User: The target is a Pseudomonas antitoxin Xre/MbcA/ParS toxin-binding domain-containing protein: MDQIFENHFCTHYPEIFPSCGNETAPYFGLECRNGWFELLDATCTLIQKHQQEQHCAPLVAAQVKEKFGTLRFYYRGGDDYIGRLIDLAEYLSQSICDVCGKPGQTLERNKWLRTRCPSHAVELGQPATTVAAPTESPSQFADVIAAALHLFDLDAAAAARWLTNTNSALSQSPLASAISAGNYQQVVTLIGQIEHGVGR

The starting minibinder is: MEIIYRLSPSVFRRAVQLYLASPDSPIKDEAERAELRQLGEELERRGDRVDADRERREFLRERFGDEFVDYLL

Modelled complex:
Amino acid sequence: MDQIFENHFCTHYPEIFPSCGNETAPYFGLECRNGWFELLDATCTLIQKHQQEQHCAPLVAAQVKEKFGTLRFYYRGGDDYIGRLIDLAEYLSQSICDVCGKPGQTLERNKWLRTRCPSHAVELGQPATTVAAPTESPSQFADVIAAALHLFDLDAAAAARWLTNTNSALSQSPLASAISAGNYQQVVTLIGQIEHGVGR
Amino acid sequence: MEIIYRLSPSVFRRAVQLYLASPDSPIKDEAERAELRQLGEELERRGDRVDADRERREFLRERFGDEFVDYLL
């Protein structure tokens, strides 16, 4: 990831990435493109919040990278809930363009797997970055992820299927509605309606 | 603390398909190739299991060698 984005993780999640503040130790970095910045920021925000509320072994990242078009997040410590957050992040990475963070799909080209939006499906020159610089604003994507995981009783695969499949109420997937149109609160509200209003 | 490798079964199955499709794949025996494909299908059917992922790594290293495990991870 570009240094400005990696600095964000070092500053906001020093317990998850304890080595990146150490000038005398090698820092592995986030070995992926910038498009998964918001996904990883949301995931790390939820891990940090959970650890503040629970007595579990602190989660420490061992390696974060792209491989075969998917996010790989290898770690020490944590608990089952943290594992479910990371499972969901892996699943969602298969629907998020690793270049720009827009909705995408996993594509096979020349025996390689990549997750790309239509604009980045052909690797003809990479633009610098289209991902906005980090802000101090709370992650709205984190609210969607947490709400979806709760709706499905920590079943990360079921939460991912719901988030990535077209929903008739939204005329697109909940994930695409959130990350493309900025409708994060709309998706959270829909999840709440499902929990408390429809088919009870 | 041991490193936890969380890998979805669908990603595992696709990695197996790519590994076996490579002309440079060290796994040449058709029975061995079929066993690895069947394992990918079985893991996908079982779903996401943390304990299965760990046990699977140790089994895979013993059965298919370090090169395959390094390719996978």
């Amino acid at each position: 990831m570009d240094q400005i984005f990696e600095n964000h993780f070092c500053t906001h999640y020093p317990e998850i990435f304890p080595s990146c503040g150490n000038e005398t130790a090698p820092y592995f970095g986030l070995e992926c493109r910038n498009g998964w910045f918001e996904l990883l920021d949301a995931t790390c925000t939820l891990i940090q919040k959970h650890q503040q509320e629970q007595h579990c072994a602190p989660l420490v990242a061992a390696q974060v990278k792209e491989k075969f078009g998917t996010l790989r997040f290898y770690y020490r410590g944590g608990d089952d809930y943290i594992g479910r957050l990371i499972d969901l992040a892996e699943y969602l990475s298969q629907s998020i363009c690793d270049v720009c963070g827009k909705p995408g799909q996993t594509l096979e080209r020349n025996k390689w797997l990549r997750t790309r939006c239509p604009s980045h499906a052909v690797e003809l020159g990479q633009p610098a970055t289209t991902v906005a610089a980090p802000t101090e604003s709370p992650s709205q994507f984190a609210d969607v992820i947490a709400a979806a995981l709760h709706l499905f009783d920590l079943d990360a695969a079921a939460a991912a299927r719901w988030l990535t499949n077209t929903n008739s109420a939204l005329s697109q997937s909940p994930l695409a509605s959130a990350i493309s149109a900025g409708n994060y609160q709309q998706v959270v509200t829909l999840i709440g309606q499902i929990e408390h209003g429809v088919g009870r | 603390m041991e490193i936890i490798y969380r890998l979805s079964p669908s990603v595992f199955r696709r990695a197996v398909q790519l590994y076996l499709a490579s002309p440079d794949s060290p796994i040449k025996d058709e029975a061995e190739r079929a066993e690895l494909r069947q394992l990918g299908e079985e893991l996908e059917r079982r779903g996401d299991r943390v304990d299965a992922d760990r046990e699977r790594r140790e089994f895979l290293r013993e059965r298919f060698g370090d090169e395959f495990v390094d390719y996978l991870l």

Where do they meet?

Advisor: The binder's first residues run along the target strand carrying Tyr74, Tyr75 and Arg76, beside a helix bearing Asp87, Glu90 and Tyr91. Its first helix covers target Phe68, Thr70 and Leu113, and its tail hydrogen-bonds to Lys65, Lys67 and Arg72. All structures and outcomes here are computed, not measured.

User: Is binder mutation Pro9→Ala beneficial, detrimental or neutral?

Advisor: Beneficial, by prediction, so it is kept. Neither residue steadily touches the target. Binder Arg49 gains contact with target Tyr91, while binder Arg6 loses Tyr75 and Gly83. These shifts don't clearly explain the gain; alanine may simply suit the helix.

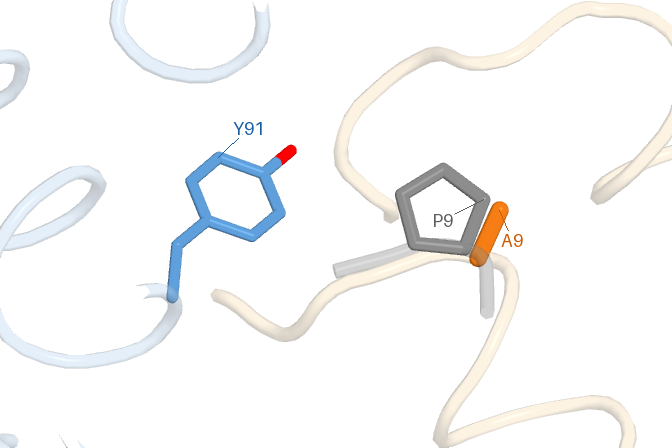
Pro9→Ala with target Tyr91, showing the old side chain in gray, the new in orange and target residues in blue. Each close-up shows one of several predicted models, with close polar atoms joined by dashes; the discussion ignores those that don't recur across predictions.

User: What happens to binding with Tyr71→Glu?

Advisor: It likely drops sharply, and no reliable complex is predicted. The tyrosine rests against target Phe68 and hydrogen-bonds to Lys67 through its backbone. A charged carboxylate is probably a poor substitute beside that aromatic ring.

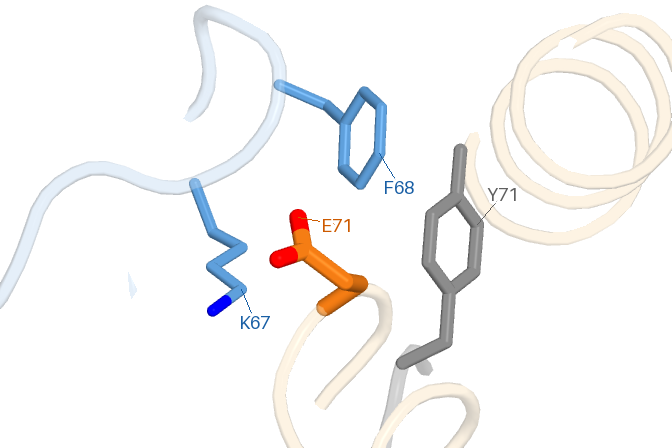
Tyr71→Glu with target Lys67 and Phe68.

User: Does Met1→Gln + Tyr71→Glu enhance binding?

Advisor: No, predicted binding is diminished. Gln1 retains target Arg76 and hydrogen-bonds to Gly77's backbone, but loses Ala57. Glu71 keeps the Lys67 bond without touching Phe68, and binder Arg14 and Arg49 lose Leu113 and Tyr91. The previous mutant makes the glutamate the likelier cause.

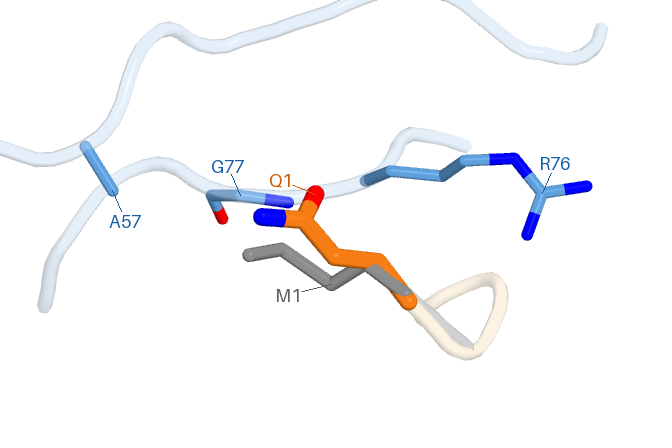
Met1→Gln with target Ala57, Arg76 and Gly77.

User: How would you label Ile4→Asn + Ser8→Pro + Ser25→Asn?

Advisor: Beneficial in the model, and all three carry forward. Asn4 preserves isoleucine's backbone pairing and contact with target Tyr75. Pro8 stays against Tyr91 but gives up serine's hydrogen bonds to Glu90, while position 25 has no lasting contact. The contacts don't explain the improvement, and no single mutation can take credit.

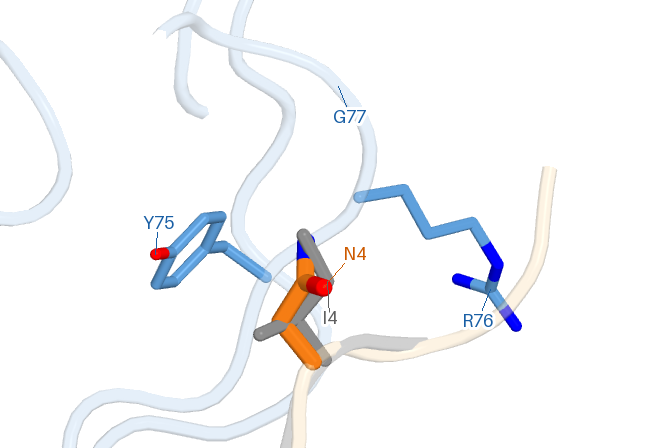
Ile4→Asn with target Tyr75, Arg76 and Gly77.

User: Where does binding go with Met1→Arg + Asn4→Tyr + Arg14→Tyr?

Advisor: Likely far down, with no dependable placement of the binder. Met1 and Asn4 hold target Arg76 and Tyr75, and Arg14 forms a salt bridge with Glu108. Tyrosine cannot make that bridge, and Arg1 might repel Arg76, but the effects can't be separated.

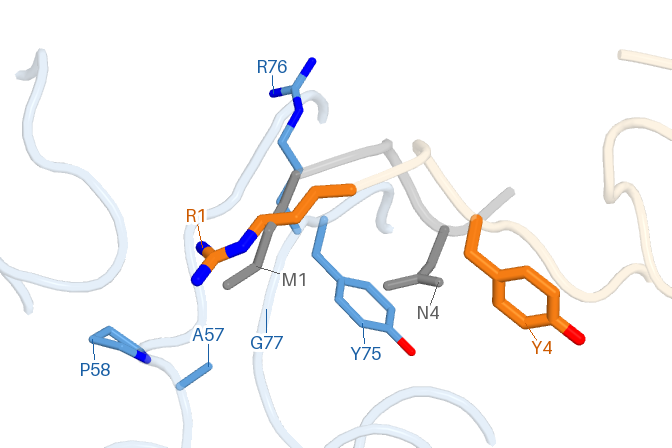
Asn4→Tyr + Met1→Arg with target Tyr75, Arg76 and Gly77.

User: Does Tyr71→Glu enhance the best design so far, now that it has changed?

Advisor: No, predicted binding is greatly diminished, and again the binder finds no convincing position. This supports the inference that the tail needs the tyrosine's contact with target Phe68.

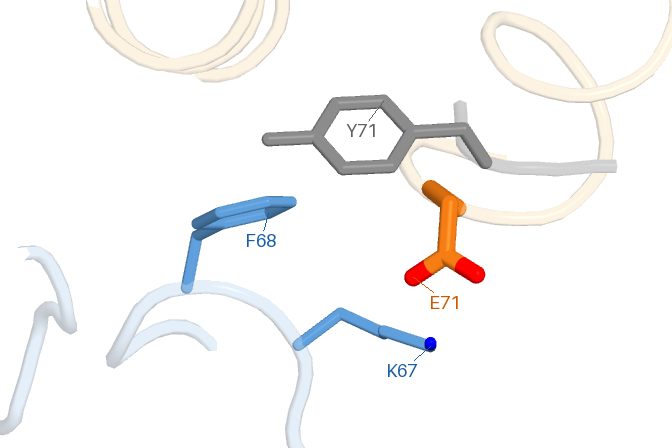
Tyr71→Glu with target Lys67 and Phe68.

User: Which label fits Glu2→Asp + Ala21→Pro?

Advisor: Strongly detrimental, as modelled, leaving no trustworthy complex. Glu2 only grazes target Tyr75 and Arg76, and Ala21 only brushes Lys111, so lost contacts explain little. Proline may distort the binder's first helix, though it isn't tested alone.

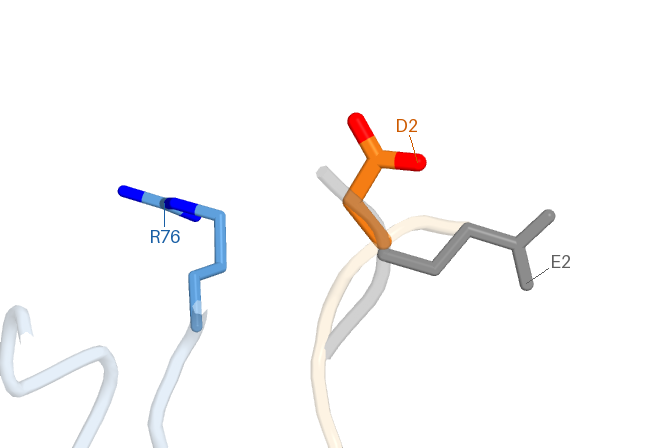
Glu2→Asp with target Arg76.

User: What does Met1→Gln + Ala52→Leu do to binding?

Advisor: It likely goes up, and both mutations stay. Gln1 keeps its backbone bond to target Arg76, leans against that residue and hydrogen-bonds to Gly77's backbone, where methionine only makes packing contact. A long polar side chain plausibly fits here. Loop position 52 has no steady target contact, but Leu52 could contribute indirectly.

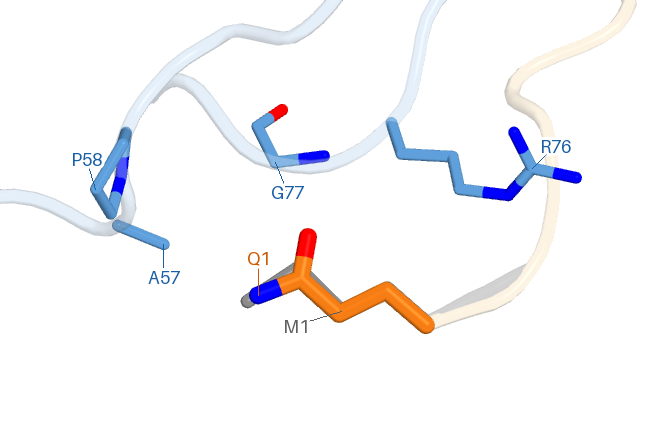
Met1→Gln with target Ala57, Pro58, Arg76 and Gly77.

User: Is binding enhanced by Gln1→Thr + Asn4→Asp?

Advisor: No, it is predicted to weaken. Thr1 retains only the backbone bond to target Arg76, perhaps being too short to lie along it or reach Gly77. Asp4 contacts Tyr75 as asparagine does, although its charge could carry a cost.

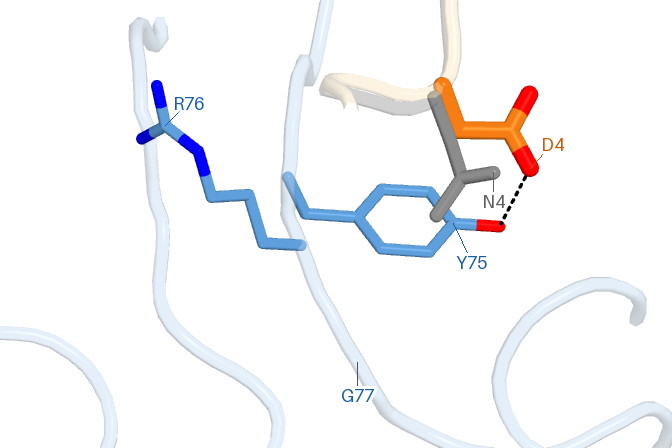
Asn4→Asp with target Tyr75, Arg76 and Gly77.

User: Choose a label for Arg6→Gly + Val11→Leu + Ala15→Trp.

Advisor: Severely detrimental, by prediction. Gly6 forfeits the salt bridge to target Asp87. Leu11 keeps Thr70 but loses Phe68, while Trp15 extends beyond Phe68 to Lys67 and Arg72. Binder Ile3, Arg14 and Arg49 lose Tyr74, Glu108 and Tyr91, respectively. The bulkier helix face may unseat the binder, or glycine may loosen its strand.

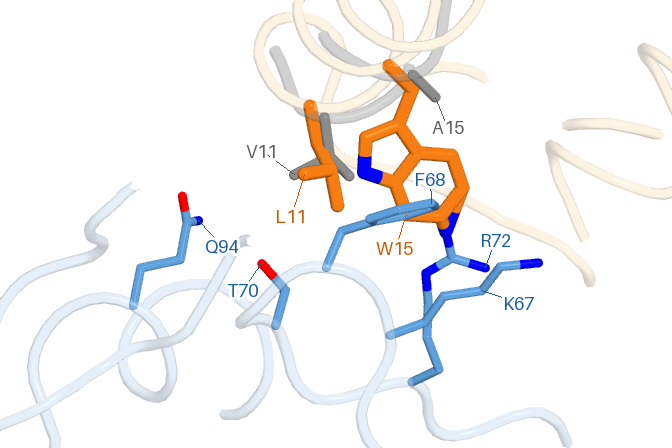
Val11→Leu + Ala15→Trp with target Lys67, Phe68, Thr70 and Arg72.

User: What happens with Gln1→Thr + Tyr5→Trp + Leu73→Tyr?

Advisor: Binding likely falls steeply. Thr1 again loses the Gly77 bond and the packing against target Arg76. Trp5 still meets Tyr74, terminal Tyr73 adds Tyr74 contact and a Gln63 hydrogen bond, and binder Arg6 bonds to Tyr75. The contacts don't account for so large a drop.

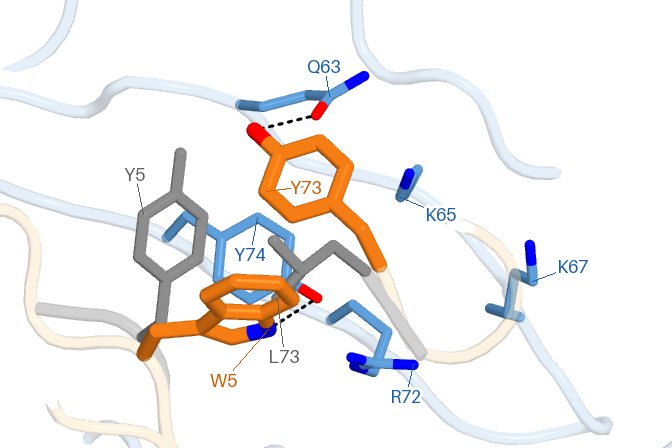
Leu73→Tyr + Tyr5→Trp with target Gln63, Lys65 and Tyr74.

User: Does Gln1→Trp + Leu7→Tyr + Arg49→Gln improve binding?

Advisor: No, it is expected to be much weaker. Trp1 spreads onto target Ala57 and Pro58 but loses the Gly77 hydrogen bond. Tyr7 keeps Arg72 and adds Phe68 and a Tyr74 hydrogen bond. Gln49 trades salt bridges with Asp87 and Glu90 for a Tyr91 hydrogen bond, and binder Arg14 loses Glu108. The lost charge pairs may outweigh the added aromatic contact.

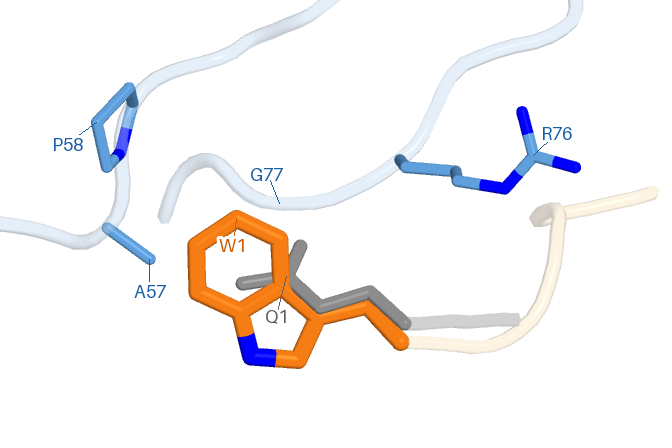
Gln1→Trp with target Ala57, Pro58, Arg76 and Gly77.

User: Is Tyr5→Met + Leu73→Trp beneficial, detrimental or neutral?

Advisor: Very detrimental in the model. Met5 still touches target Tyr74, and Trp73 keeps its backbone bond to Lys65 while adding one to Tyr74. Nothing there explains the loss. Both mutants that replace Tyr5 and enlarge Leu73 fare badly, but either position could be responsible.

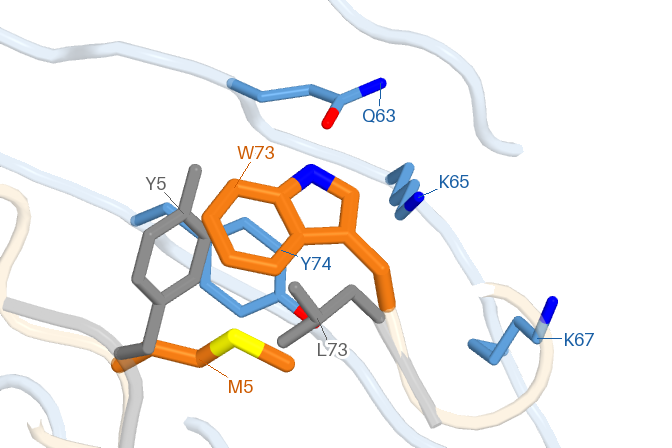
Leu73→Trp + Tyr5→Met with target Gln63, Lys65, Lys67 and Tyr74.

User: How does binding respond to Arg6→His + Arg14→Lys?

Advisor: It likely rises, and both are kept. His6 exchanges the salt bridge to target Asp87 for contact with Tyr75 and a hydrogen bond to Glu90. Lys14 preserves the Glu108 bridge and also lies against Leu113. Binder Asn4 gains a Tyr75 hydrogen bond and Pro8 reaches Thr70, though Ile3 loses Tyr74 and Arg49 loses Glu90 and Tyr91. Smaller side chains may fit more snugly, but their contributions aren't separable.

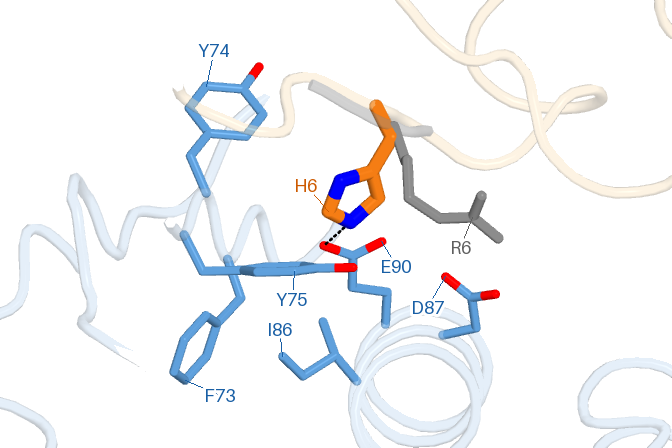
Arg6→His with target Tyr75, Asp87 and Glu90.

User: Is binding enhanced by Ala21→Asp + Leu72→Ile?

Advisor: No, predicted binding is essentially unaltered, so neither is adopted. Asp21 loses the backbone bond to target Lys111, while Ile72 retains the one to Arg72. Binder Asp70 and Leu73 gain backbone bonds to Lys67 and Tyr74, possibly offsetting the loss.

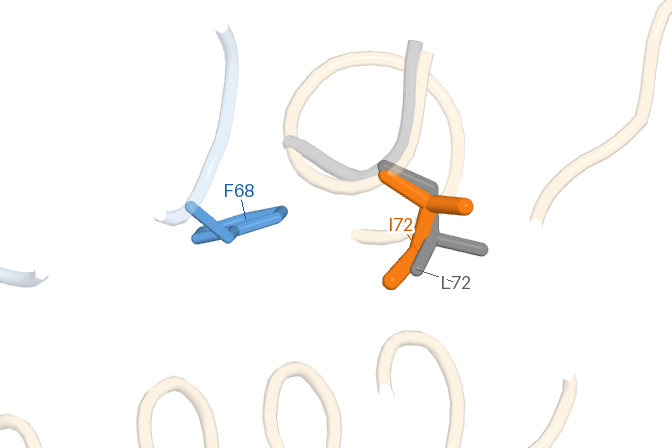
Leu72→Ile with target Phe68.

User: Which design is best overall?

Advisor: The one carrying Met1→Gln + Ile4→Asn + Arg6→His + Ser8→Pro + Pro9→Ala + Arg14→Lys + Ser25→Asn + Ala52→Leu. It is predicted to bind far better than the start, with a confidently modelled interface.

Its sequence is: QEINYHLPASVFRKAVQLYLASPDNPIKDEAERAELRQLGEELERRGDRVDLDRERREFLRERFGDEFVDYLL

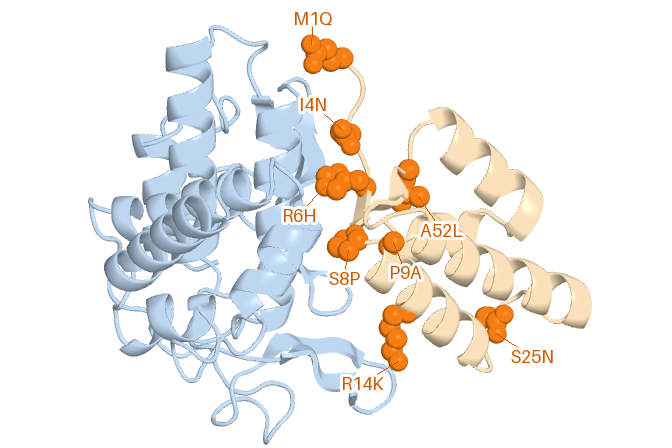
The final complex, with the target pale blue, the binder pale orange and side chains differing from the start as orange spheres.

User: What does this target want from a binder?

Advisor: The predictions favor backbone hydrogen bonds from both ends of the binder, with polar Gln1 and Asn4 along target Tyr75 to Gly77, Tyr5 against Tyr74, and His6 between Tyr75 and Glu90. Target Phe68 is best covered by aromatic Tyr71 and small, nonpolar Val11 and Ala15. Charges pair up too: binder Lys14 with Glu108, Arg49 with Asp87, and Asp48 with Arg161.

The clearest thing to avoid is glutamate at binder position 71. On evidence from combined mutations only, the predictions also disfavor threonine at 1, glycine at 6, proline at 21, added bulk at 11, 15 or 73, and removing the positive charge at 14 or 49.